A nanobody against the J domain of DnaJ

The target is the J domain of the chaperone protein DnaJ from Gluconacetobacter diazotrophicus. Its site is a mostly helical surface where aromatic and other nonpolar side chains lie among charged ones.

Target sequence: DYYAVLEVTRDANGDELKKAYRRLAMQYHPDRNPGDASAEARFKEINEAYDILKDEQKRAAYDRFG

Starting nanobody: QVQLQESGGGLVQPGGSLRLSCAASGFNFNNYAIGWVRQAPGEGREWVSAIIPMIDETYYADSVKGRFTIARDNVKNTLYLLMDSLKSDDTAVYYCARSAGLEPTILEAYTYWGQGTQVTVSS

In silico complex, binder last:
Amino acid sequence: DYYAVLEVTRDANGDELKKAYRRLAMQYHPDRNPGDASAEARFKEINEAYDILKDEQKRAAYDRFG
Amino acid sequence: QVQLQESGGGLVQPGGSLRLSCAASGFNFNNYAIGWVRQAPGEGREWVSAIIPMIDETYYADSVKGRFTIARDNVKNTLYLLMDSLKSDDTAVYYCARSAGLEPTILEAYTYWGQGTQVTVSS
Repeated sequence: DYYAVLEVTRDANGDELKKAYRRLAMQYHPDRNPGDASAEARFKEINEAYDILKDEQKRAAYDRFG
Repeated sequence: QVQLQESGGGLVQPGGSLRLSCAASGFNFNNYAIGWVRQAPGEGREWVSAIIPMIDETYYADSVKGRFTIARDNVKNTLYLLMDSLKSDDTAVYYCARSAGLEPTILEAYTYWGQGTQVTVSS
């Protein structure tokens, strides 16, 4: 579900992943959404998804098992 | 408590090099844009360089491109500015700063600041 979290398709390349991350991370950043628990949860999801998908080895493992 | 502590400043001759360090604590380094801002005597603040660690994107003011390199160590939560080919115009107090909302290049977005470290390039 990490691709859905970043709002990209499963064939997204590294540049597309980075662009999606930057847009979403900026939108849901706690500095732009003070006191918003929903935005905080979304921001954590976005960071988790990108942290996995940005690394080729972790992404390949995710695509196989997860 | 967000804390930023700079070190590594000093006196250097033109053409010389320095490495500045910024020890950061109280926040997850990967979640923010972090950079360097300098202020020369009698002048306003000038944005110098920034990094967004999560996406490994670096940004430089035109005045320092090719001479300065921003780097980080995520394990130590430390930001670096490697300054080469220093010129008298680089004389300033250098601040480590954290930007609000992942805005790396907008000076007005920087809301947390260190105490600064003096860099003096004598001719």

Every structure and outcome here is computed, and none is measured. Numbering runs sequentially along each chain and follows no antibody scheme.

In the starting model, the binder's CDR1 loop meets target H29, F43 and N47. CDR2 lies against target K18, Y21 and Y50, while CDR3 covers target A25, M26, H29, D31 and R32. Each mutant is built on the running best and compared with it.

We begin with L102→V in CDR3, where the leucine rests on target A25, M26 and H29. The modelled interface deteriorates sharply, and no reliable pose emerges. Valine is probably too short to reach across this patch.

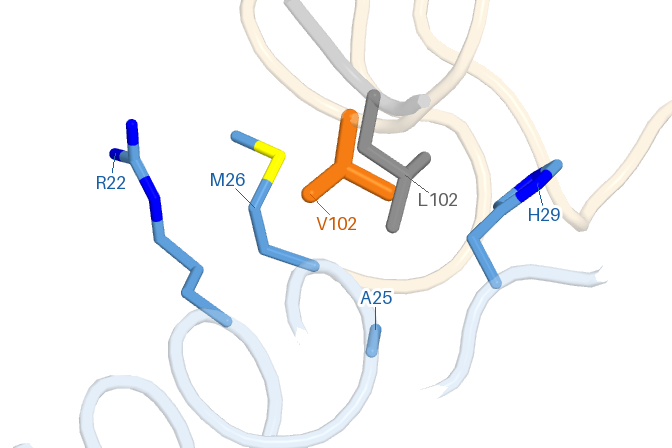
L102→V, with the old side chain gray, the new one orange, and target R22, A25, M26 and H29 blue. These views use one predicted model apiece and draw its polar contacts as dashes; the discussion ignores those that don't recur across predictions.

Y59→R replaces a CDR2 tyrosine that only grazes target R22. This mutant is predicted to bind far worse and cannot be placed with confidence. Repulsion between the two arginines is one possibility, though the ring may also support the binder's own loop.

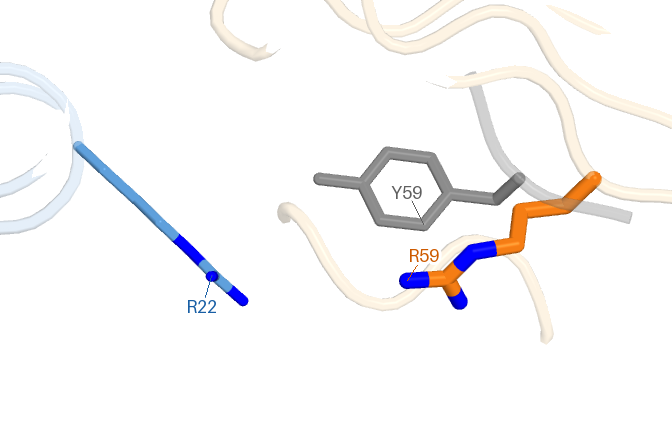
Y59→R beside target R22.

Also in CDR2, I55→Y changes a residue nestled against target K18, Y21 and Y50. The edit is predicted to be severely damaging. No convincing complex forms, perhaps because a rigid aromatic ring is too large for the space.

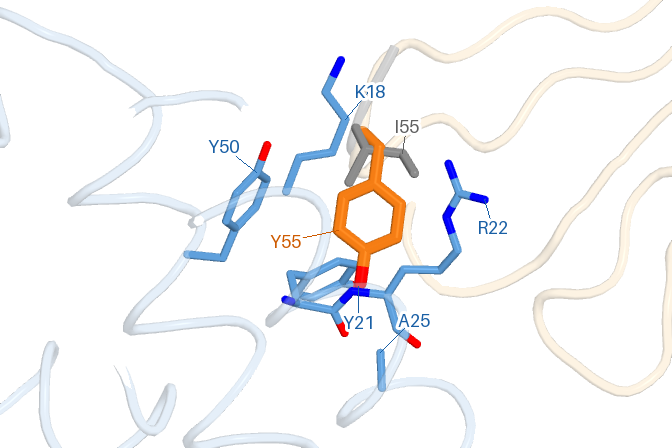
I55→Y laid onto the earlier pose, among target K18, Y21, R22, A25 and Y50.

A109→E alters a CDR3 alanine that has no lasting contact with the target. The modelled interface improves, and the edit is carried forward. The glutamate has no steady partner in this model either, so contacts do not explain the gain, although longer-range attraction to target R32 is plausible.

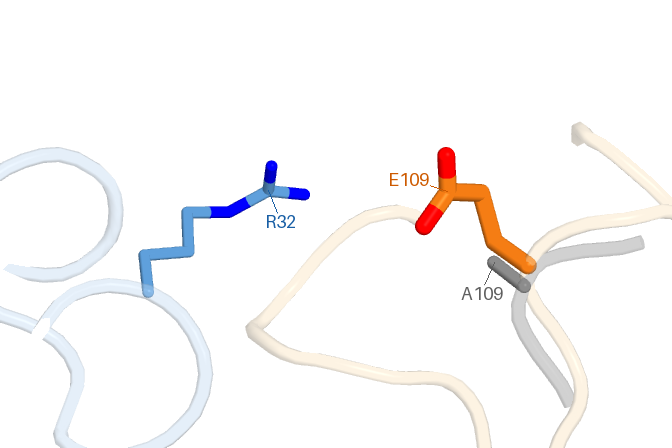
A109→E with target R32.

S99→R swaps a CDR3 serine that brushes target D31. The modelled interaction gets much weaker, with no dependable pose. An arginine near an aspartate sounds attractive, but there may be no room for it here.

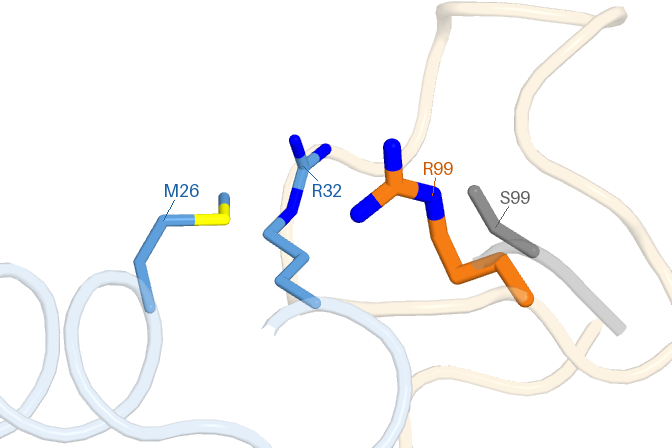
S99→R with target M26 and R32.

In CDR1, Y32→F removes the hydroxyl from a ring lying against target H29. The edit is predicted to be tolerated, with essentially no change, and is not kept. Phenylalanine adds contacts with target P30 and F43, while binder N31 and G101 lose hydrogen bonds, so the gains and losses may cancel.

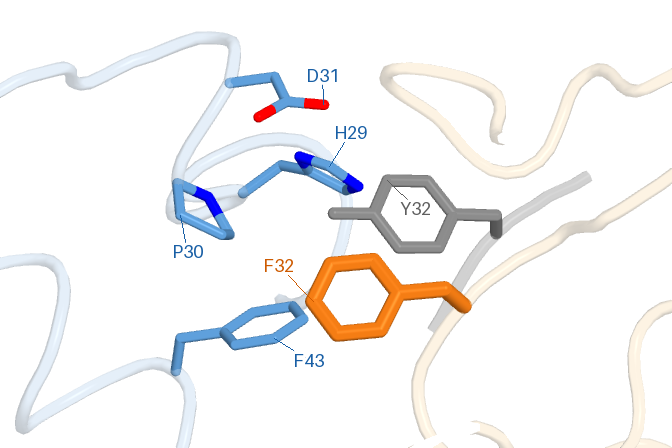
Y32→F near target H29, P30, D31 and F43.

E103→Q neutralizes a CDR3 glutamate that formed a salt bridge with target R32 at the start but now only skims it and target M26. The mutant is a poorer predicted binder. Glutamine makes the same faint contacts, and binder N31 and G101 lose hydrogen bonds. Those bonds also went in the harmless Y32→F, which makes the missing charge the likelier cause.

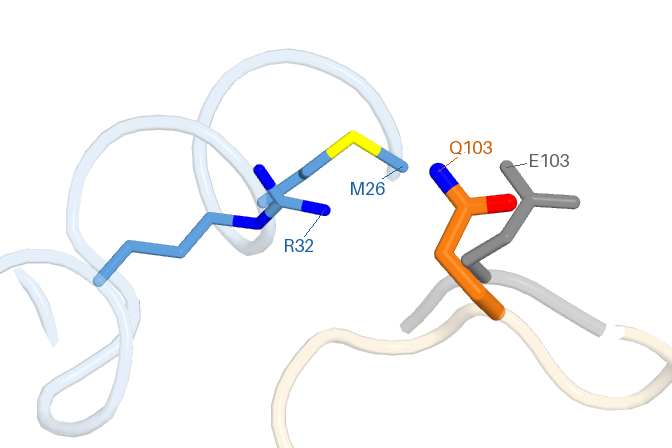
E103→Q beside target M26 and R32.

N31→Y enlarges a CDR1 residue that touches target F43, hydrogen-bonds to target N47 and has a backbone hydrogen bond with target H29. The modelled interface deteriorates. Tyrosine keeps the backbone bond and leans on both F43 and N47, but the hydrogen bond to N47 is gone. A compact polar side chain seems to suit this spot better.

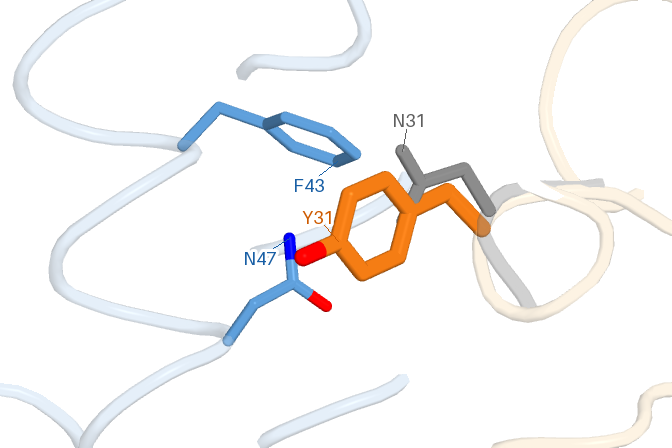
N31→Y against target F43 and N47.

G101→D adds a side chain where CDR3 makes a backbone hydrogen bond with target D31. Predicted binding is far worse, and the pose becomes uncertain. A carboxylate so near that aspartate probably repels it, and may crowd the loop too.

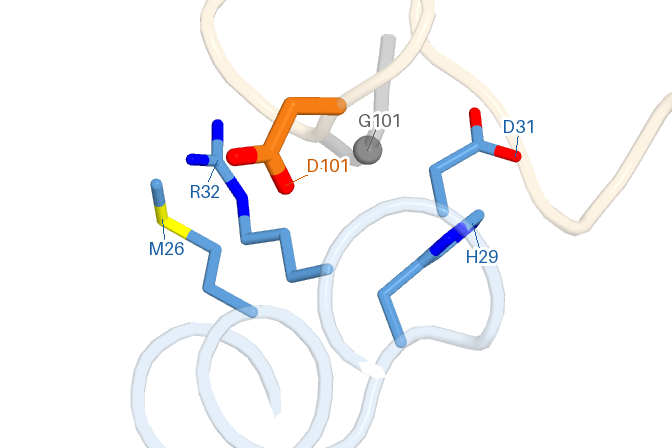
G101→D laid onto the earlier pose, near target M26, H29, D31 and R32.

The next mutant combines M54→D, I55→Y and Y59→E in CDR2. The methionine lies on target Y21, N47 and Y50, with a backbone hydrogen bond to target K54; the isoleucine meets target K18, Y21 and Y50; and the tyrosine grazes target R22. Together the edits are predicted to be very damaging, leaving no trustworthy pose. I55→Y was already harmful alone and could suffice, so the two acids cannot be judged separately.

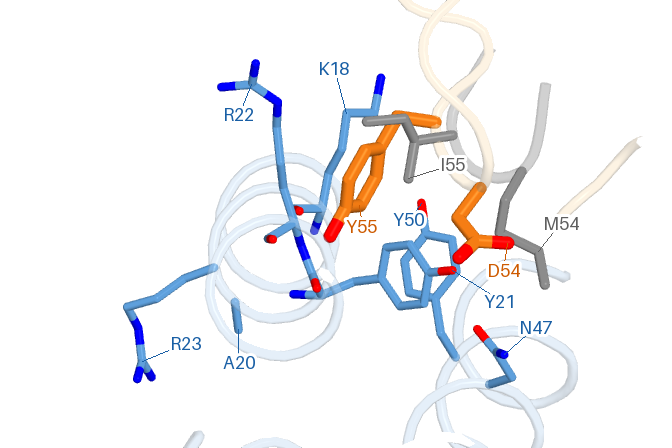
M54→D and I55→Y laid onto the earlier pose, with target residues including K18, Y21, N47 and Y50.

L102→F puts a ring in place of the CDR3 leucine, which now sits on target A25 and M26. This mutant is predicted to bind better and becomes the running best, retaining E109. Phenylalanine keeps both contacts and reaches target Y21, suggesting that it fills the nonpolar patch more fully. Elsewhere, binder N31, Y32 and M54 gain packing while N31 and G101 give up hydrogen bonds.

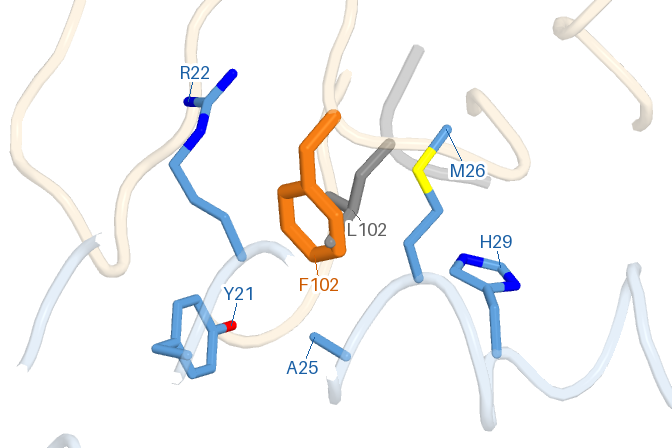
L102→F among target Y21, R22, A25, M26 and H29.

Y112→H shrinks a CDR3 ring that presses against target D31. The modelled interaction becomes much weaker. Histidine holds no steady contact, and the packing just gained by binder N31, Y32 and M54 disappears. The tyrosine may therefore help seat the whole nanobody.

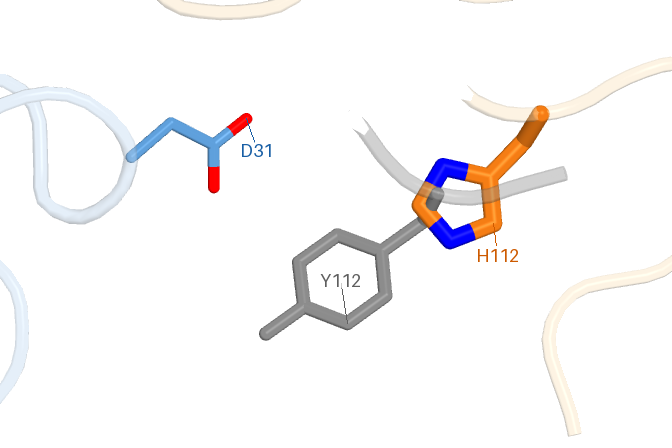
Y112→H beside target D31.

E109→Y replaces the CDR3 glutamate introduced earlier, which in the running best now forms a salt bridge with target R32. The result is a far poorer predicted binder. Tyrosine scarcely reaches the arginine, and the same CDR1 and CDR2 packing is lost, pointing to negative charge as this position's useful feature.

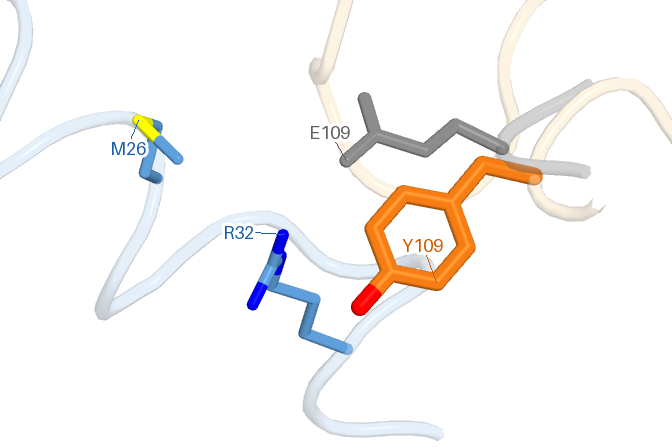
E109→Y with target M26 and R32.

Y32→F, M54→I and R98→K come together, one in each CDR. The tyrosine contacts target H29, P30 and F43; the methionine spans target Y21, N47, Y50, D51 and K54; and the arginine forms a salt bridge with target D31. The modelled interface deteriorates greatly, with no credible pose. Since Y32→F was tolerated in an earlier background, suspicion falls on the branched isoleucine or the shorter lysine, but neither is isolated.

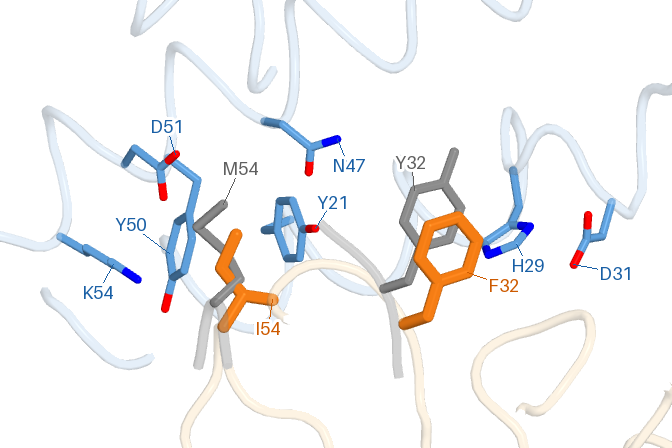
M54→I and Y32→F with target residues including Y21, H29, N47, Y50 and K54.

P53→I replaces a CDR2 proline in glancing contact with target K54. The mutant is predicted to bind worse. Isoleucine finds no stable partner, and neighbouring binder M54 loses its contact with target D51. Proline's rigidity may help position that methionine.

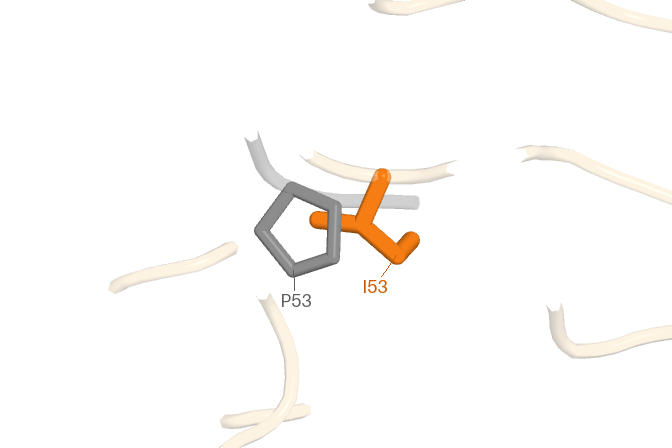
P53→I, with no target residue close enough to be drawn.

Y32→W enlarges the CDR1 ring that sits against target H29, P30 and F43. This is predicted to be highly damaging, and the nanobody no longer docks convincingly. With tyrosine and phenylalanine both accommodated, the double ring is probably too bulky.

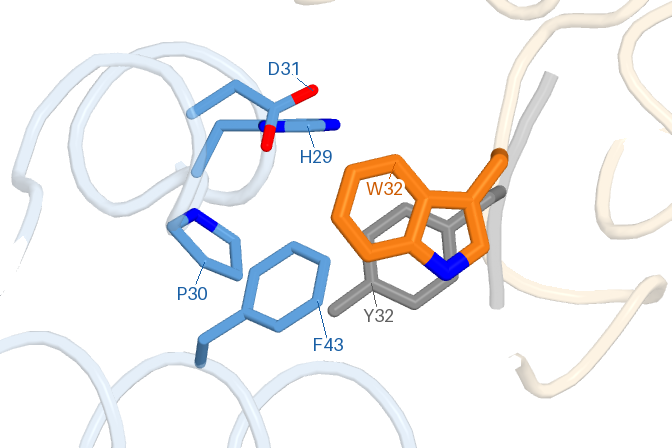
Y32→W near target H29, P30, D31 and F43.

Another mutant joins I55→L in CDR2 with G101→S and I106→S in CDR3. Binder I55 rests on target K18, Y21 and Y50, G101 now only brushes target R32, and I106 has no steady partner. The modelled interaction gets stronger, and all three edits are kept. Leucine retains the same contacts, S101 lightly touches target M26, H29 and R32, and S106 remains unengaged. These small differences do not explain the gain, and no single edit can take the credit.

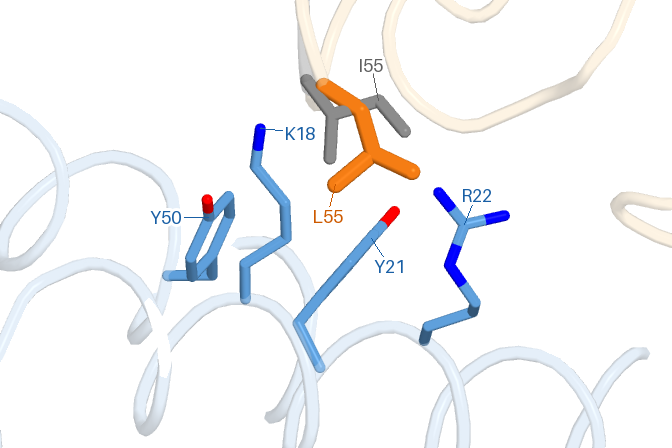
I55→L among target K18, Y21, R22 and Y50.

That mutant is the overall best, carrying I55→L, G101→S, L102→F, I106→S and A109→E. It is a far better predicted binder than the starting nanobody, although confidence in its modelled interface is only moderate.

Final sequence: QVQLQESGGGLVQPGGSLRLSCAASGFNFNNYAIGWVRQAPGEGREWVSAIIPMLDETYYADSVKGRFTIARDNVKNTLYLLMDSLKSDDTAVYYCARSASFEPTSLEEYTYWGQGTQVTVSS

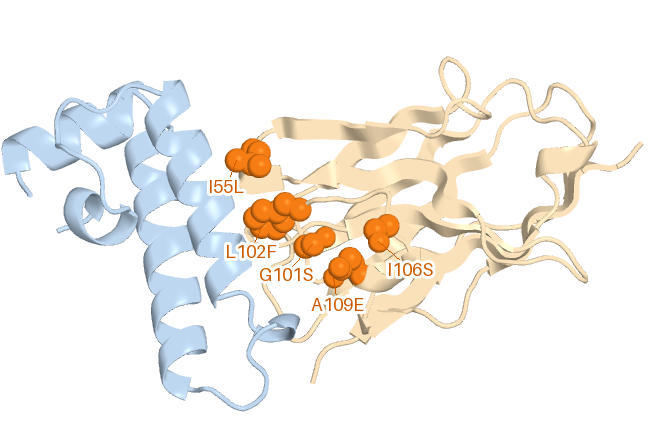
The whole final complex, with the target pale blue, the binder pale orange and side chains that differ from the start as orange spheres.

For this target, the predictions favor closely fitted nonpolar side chains bordered by complementary charges. Binder M54 and an aliphatic residue at 55 cover target Y21 and Y50, while phenylalanine at 102 reaches target Y21, R22 and A25. In CDR1, they favor asparagine at 31 against target F43 and N47, and tyrosine or phenylalanine at 32 against target H29, P30 and F43. Around this core, binder E57 pairs with target R22 and binder E109 with target R32, while binder R98, T111 and Y112 gather around target D31.

On the binder, the predictions also favor keeping P53, Y59 and E103, despite their slight contacts. They argue against shrinking 102 or 112, removing the charge at 109, placing an acid at 101, and forcing much larger side chains into 31, 32, 55 or 99.